# Side-chain replacements in a nanobody against photoactive yellow protein

The target was photoactive yellow protein, a bacterial blue-light sensor.

Target sequence: MKISDNGLPTWLDANTDEAYDDLDFGIVRMDYRGIITAYNSAESALSGVTKENAIGKHFFTQVAPCTNNFMVAERYKEEELDEVIPYMFTYVTKPTKVELRLIKAKNGNQYLLAHKA

Starting nanobody sequence: EVKLVESGGGLVQPGGSLRLSCAASGRDISFLHMGWYRQTPGKQRDLVAGIDQAGNTRYGDSVKGRFTISRDNTKNTVYLQMNSLKPEDTAVYYCAAAEIVSLRPSEYDYWGQGTQVTVSS

The site comprised the target's loop residues His58, Asn68, Asn69 and Phe70 and its helical residues Ala73, Glu74 and Lys77. All three binding loops of the nanobody, CDR1 to CDR3, touched this surface. Numbering is sequential along each chain and follows no antibody scheme.

All structures and binding outcomes here were computed, not measured. Each variant was made from, and compared with, the best design so far, called the working design.

## Variant 1: His56 and Gln104

Histidine in place of Asn56 and glutamine in place of Arg104 gave a binder likely on par with the starting design. His56 rested against the target's Phe70 and Met71, which asparagine had only grazed, while Gln104 gave up a faint contact with target Lys77. The binder's His33 also shifted from target Phe70 to Asn68. Gains and losses may have cancelled, and neither replacement was kept.

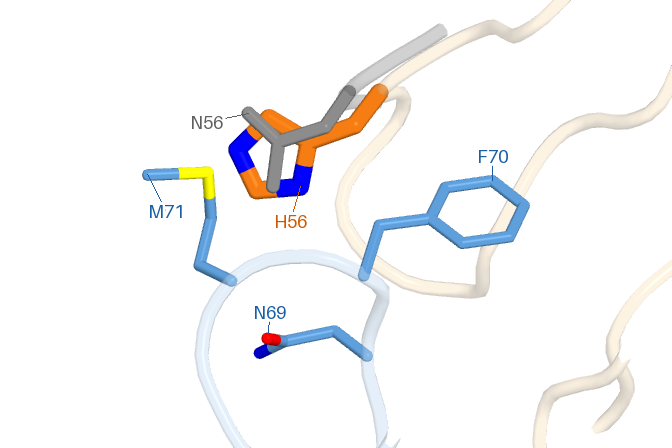
Histidine (orange) in place of binder Asn56 (gray), with target Asn69, Phe70 and Met71 (blue). Only one of the repeated predictions is pictured each time, with dashes for its possible hydrogen bonds; some don't hold up in repeat predictions, and the text doesn't count them.

## Variant 2: Thr103

Threonine in place of Leu103 probably left the nanobody binding less tightly. This CDR3 leucine had lain against the target's Phe70 ring, whereas the variant could not be placed with confidence. Shorter and more polar, threonine presumably covered the ring poorly. Leucine stayed.

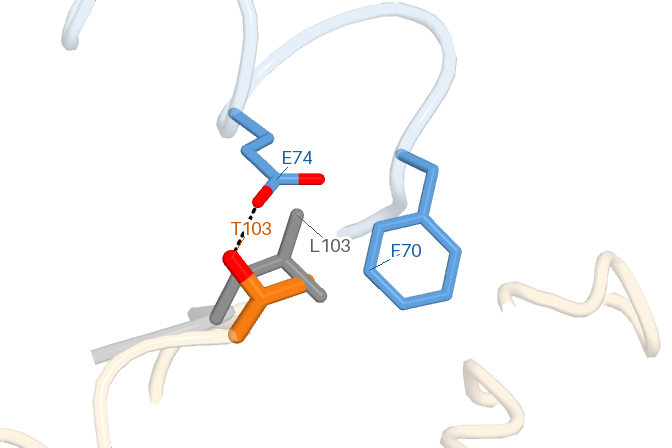
Threonine in place of Leu103, with target Phe70 and Glu74.

## Variant 3: Leu100

By the model's reckoning, leucine in place of Ile100 made a far stronger binder. Isoleucine at this CDR3 position had packed against the target's His58 alone, but leucine also reached Phe60 and Thr61. Branching farther from the backbone apparently suited this patch, outweighing a lost hydrogen bond from the binder's Val101 backbone to target Lys77. This became the working design.

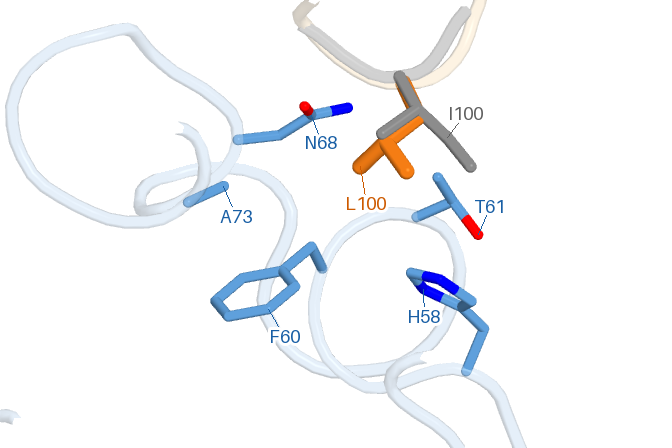
Leucine in place of Ile100, with target His58, Phe60 and Thr61.

## Variant 4: Leu33, Thr102 and Asp106

Once leucine in place of His33, threonine in place of Ser102 and aspartate in place of Ser106 were introduced, the predicted interaction strengthened. In the working design, His33 of CDR1 had hydrogen-bonded to target Asn68; Leu33 instead met target Phe70. Thr102 hydrogen-bonded to target Lys77, which serine had only brushed, and position 106 made no lasting contact either way. All three were carried forward, their separate contributions unknown.

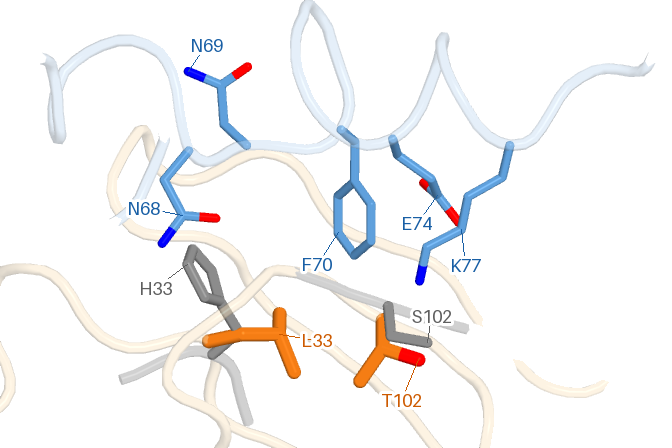
Threonine in place of Ser102 and leucine in place of His33, with target Asn68, Phe70 and Lys77.

## Variant 5: Tyr50, Trp56 and Asp107

Tyrosine in place of Gly50, tryptophan in place of Asn56 and aspartate in place of Glu107 likely made a far poorer binder. Previously, Gly50 had skimmed target Phe70, Asn56 had leaned on target Met71, and Glu107 had formed a salt bridge with target Lys77. No reliable complex emerged. Crowding by two large rings or a shortened acid could have been responsible, and all three were dropped.

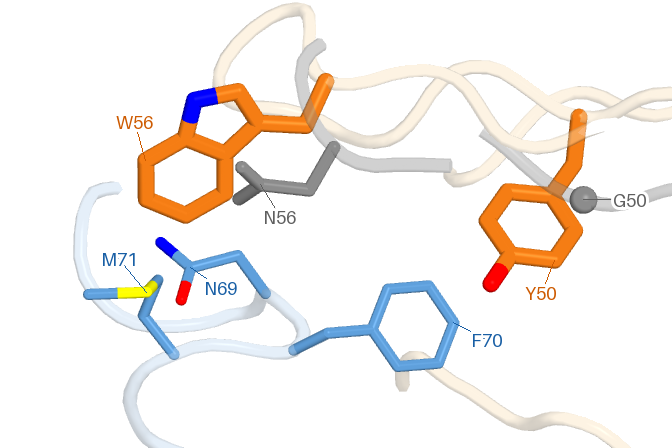
Tryptophan in place of Asn56 and tyrosine in place of Gly50, with target Asn69, Phe70 and Met71.

## Variant 6: Leu51 and Phe103

Leucine in place of Ile51 and phenylalanine in place of Leu103 probably left binding much looser. Position 51 lost its slight touch on target Phe70, and Phe103 lay against target Glu74 instead of that ring. The binder's Arg58 gained a salt bridge to Glu74, but its Thr102 lost the bond to target Lys77. The larger side chain may have displaced the interface. The pair was discarded.

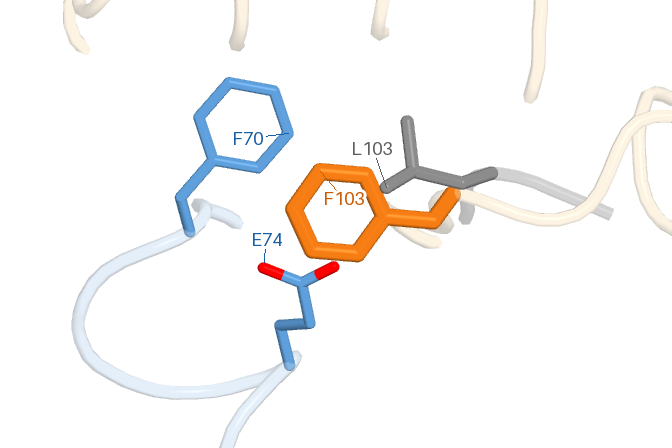
Phenylalanine in place of Leu103, with target Phe70 and Glu74.

## Variant 7: Ile33, Thr101 and Thr107

The model rated the variant with isoleucine in place of Leu33, threonine in place of Val101 and threonine in place of Glu107 a far weaker binder. Its placement was uncertain. Leu33 had touched target Phe70, and Val101 had nestled among the target's Asn68, Asn69, Phe70, Ala73 and Glu74. Burying a hydroxyl there was plausibly costly, as was removing the charge paired with target Lys77. None was retained.

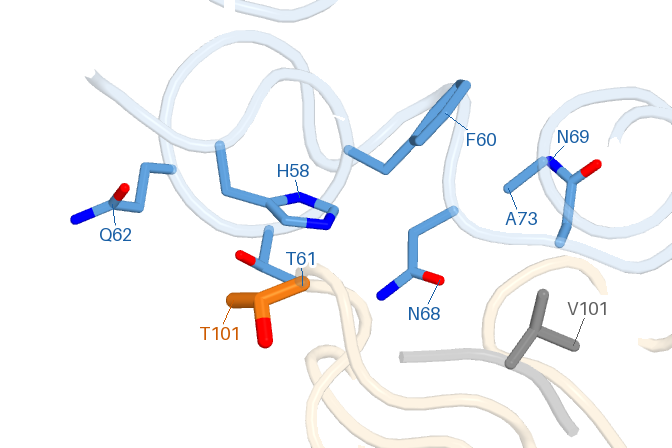
Threonine in place of Val101, laid onto the earlier design's pose, with target Asn68, Asn69 and Ala73.

## Variant 8: Asn33 and Tyr51

With asparagine in place of Leu33 and tyrosine in place of Ile51, the computed interaction grew stronger. Asn33 traded packing against target Phe70 for a hydrogen bond to target Asn68, while Tyr51, like isoleucine, scarcely reached Phe70. In CDR2, Gln53 moved from the target's Pro65 backbone to Asn68, Ala54 met target Asn69, and Asn56 left target Met71. Amides both donate and accept hydrogen bonds, so pairing around Asn68 may explain the gain, though neither replacement was tested alone. Both entered the working design.

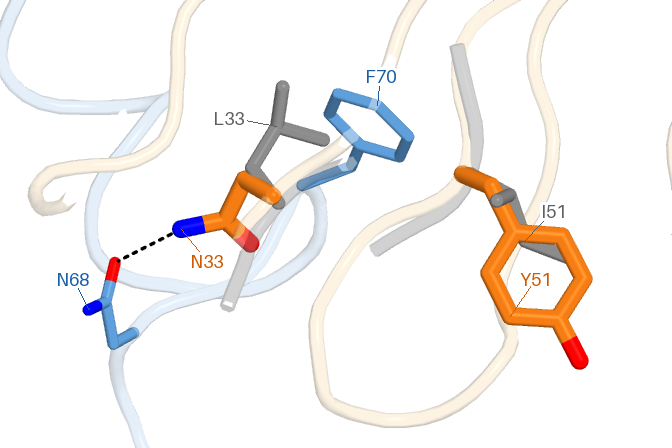
Asparagine in place of Leu33 and tyrosine in place of Ile51, with target Asn68 and Phe70.

## Variant 9: Phe53

Phenylalanine in place of Gln53 likely produced a much poorer binder. The ring packed against the target's Pro65 and Asn68 but could not reproduce glutamine's hydrogen bond to Asn68. Nonpolar contact seemed an inadequate substitute here, and glutamine remained.

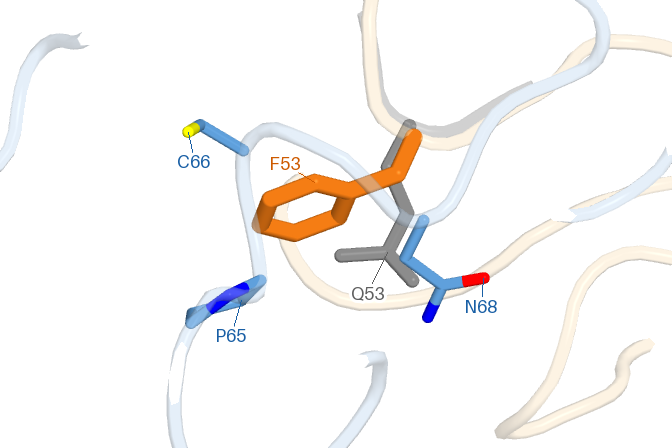
Phenylalanine in place of Gln53, with target Pro65, Cys66 and Asn68.

## Variant 10: Glu53 and Asp100

Glutamate in place of Gln53 and aspartate in place of Leu100 probably left the nanobody binding far less tightly. No dependable arrangement was found. Glutamate lacked the donor group that glutamine could offer target Asn68, and aspartate put a charge where leucine had covered target His58, Phe60 and Thr61. Either could have hurt, and both were set aside.

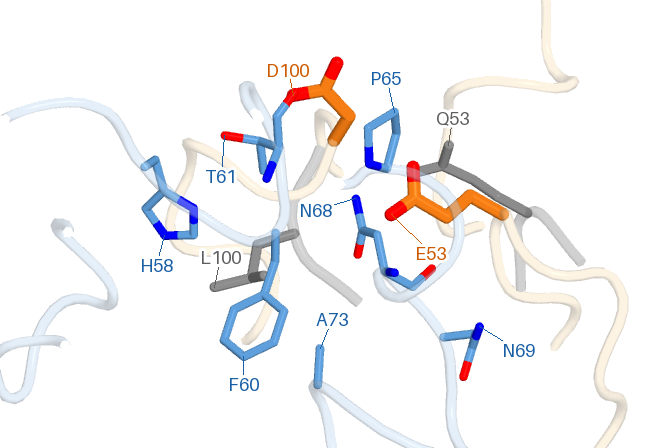
Aspartate in place of Leu100 and glutamate in place of Gln53, laid onto the earlier design's pose, with target His58, Phe60, Thr61 and Asn68.

## Variant 11: Ala50

By the model's estimate, alanine in place of Gly50 gave about as good a binder as the working design. Both residues only grazed target Phe70, suggesting room for a methyl group but little reward. The binder's Thr102 lost its bond to target Lys77 without evident cost. Glycine was kept.

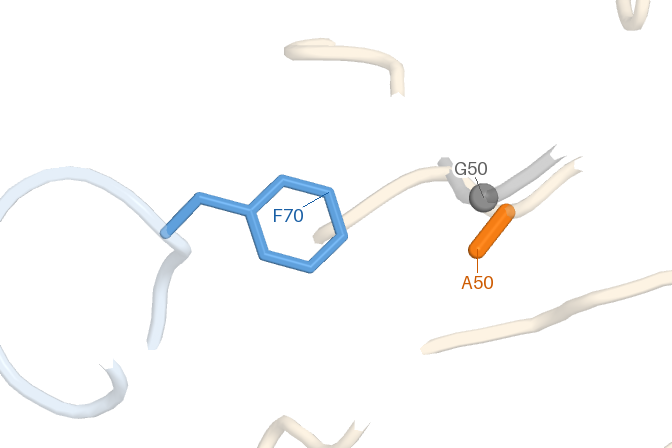
Alanine in place of Gly50, with target Phe70.

## Variant 12: Leu33, Asp100 and Ser102

Once leucine stood in place of Asn33, aspartate in place of Leu100 and serine in place of Thr102, the predicted interaction weakened sharply. Asn33 and Thr102 had hydrogen-bonded to target Asn68 and Lys77, respectively; the new contacts could not be established. Because Leu33 and Ser102 had each served in earlier working designs, suspicion fell chiefly on aspartate. The working design was unchanged.

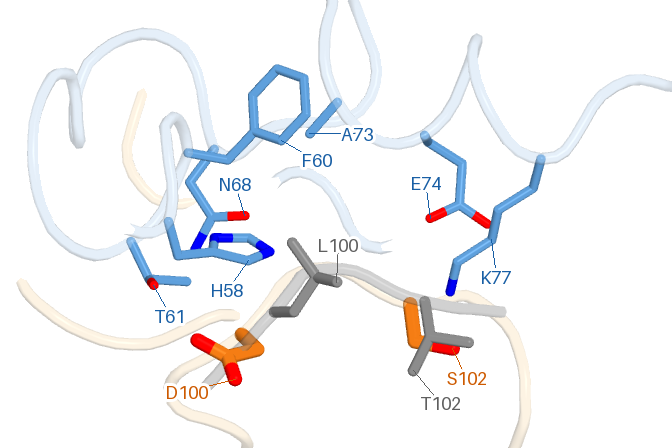
Aspartate in place of Leu100 and serine in place of Thr102, with target His58, Phe60, Thr61 and Lys77.

## Variant 13: Gln103

Glutamine in place of Leu103 likely yielded a far poorer binder. It abandoned target Phe70 to hydrogen-bond with target Glu74, and the binder's Val101 and Thr102 lost the bonds to target Lys77 that both made in the working design. New polar contacts, including a salt bridge from binder Arg58 to Glu74, apparently could not compensate. Leucine was retained.

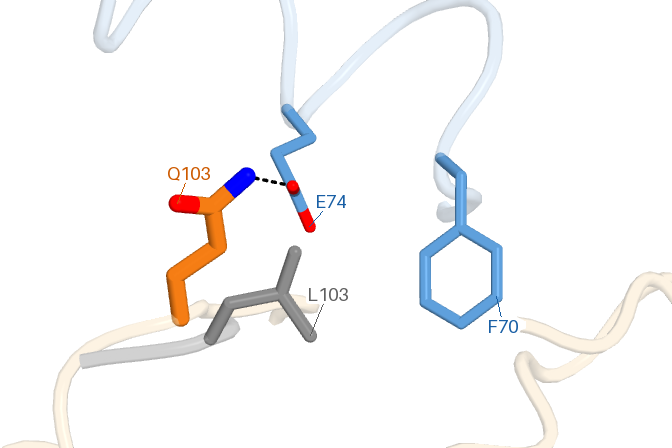
Glutamine in place of Leu103, with target Phe70 and Glu74.

## Variant 14: Asp50 and Phe51

Aspartate in place of Gly50 and phenylalanine in place of Tyr51 probably loosened binding greatly. Both original residues had made only marginal contact with target Phe70, and the variant had no trustworthy placement, so contacts did not explain the loss. A charge beside that ring was one possible cause. Neither was adopted.

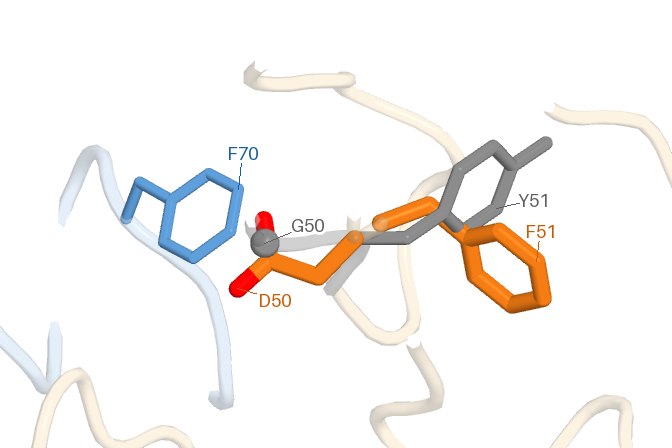
Aspartate in place of Gly50 and phenylalanine in place of Tyr51, with target Phe70.

## Variant 15: Asp100

The model judged aspartate in place of Leu100, on its own, to give a far weaker binder. No convincing complex formed. A short, charged side chain presumably paid to shed water without restoring leucine's packing against target His58, Phe60 and Thr61. This replacement alone could account for the losses in variants 10 and 12, and it was rejected.

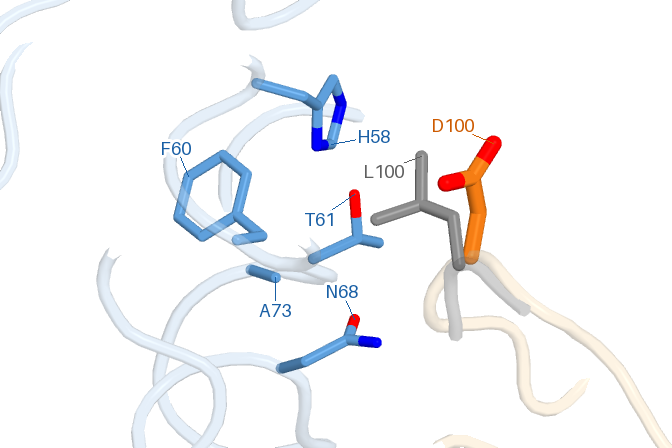
Aspartate in place of Leu100, with target His58, Phe60 and Thr61.

## Variant 16: Ile103

With isoleucine in place of Leu103, the modelled interaction weakened. Isoleucine still lay against target Phe70, but the binder's Val101 and Thr102 lost their hydrogen bonds to target Lys77. Branching next to the backbone may have nudged CDR3 aside, and leucine stayed.

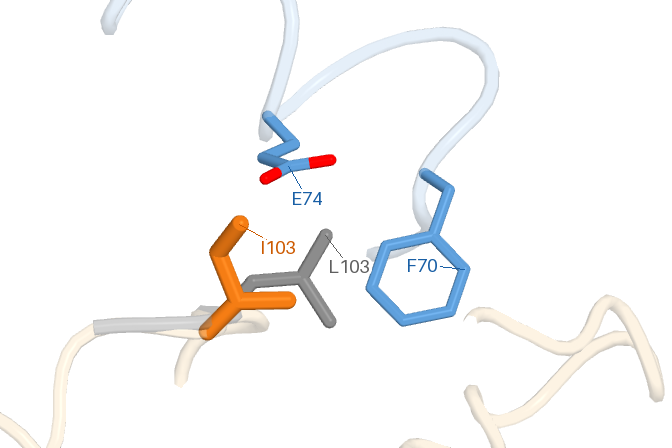
Isoleucine in place of Leu103, with target Phe70 and Glu74.

## The final design and the target's preferences

Variant 8 was the best overall, predicted to bind far better than the start. It carried Asn33, Tyr51, Leu100, Thr102 and Asp106.

Final sequence: EVKLVESGGGLVQPGGSLRLSCAASGRDISFLNMGWYRQTPGKQRDLVAGYDQAGNTRYGDSVKGRFTISRDNTKNTVYLQMNSLKPEDTAVYYCAAAELVTLRPDEYDYWGQGTQVTVSS

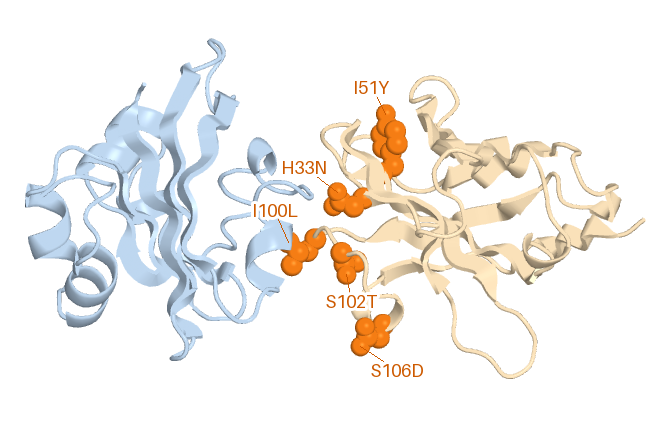
The final complex, with the target pale blue, the binder pale orange and side chains differing from the start as orange spheres.

The predictions favored an aliphatic core in CDR3: Leu100 against target His58, Phe60 and Thr61, Val101 between the target's Asn68 loop and adjoining helix, and Leu103 against target Phe70. Shape mattered, since leucine outperformed isoleucine at both 100 and 103.

Around this core they favored neutral amides at binder positions 33 and 53, facing target Asn68. The binder's Thr102, Arg104 and Glu107 made polar contacts with target Lys77, though their individual worth was not isolated. Its Asp52 and Arg58 flanked target Phe70 and were never varied.

The predictions argued against aspartate at binder position 100, phenylalanine at 53, and polar or beta-branched residues at 103. Phenylalanine at 103, bulk or charge at 50, and threonine at 101 also looked unfavorable, but were seen only alongside other replacements.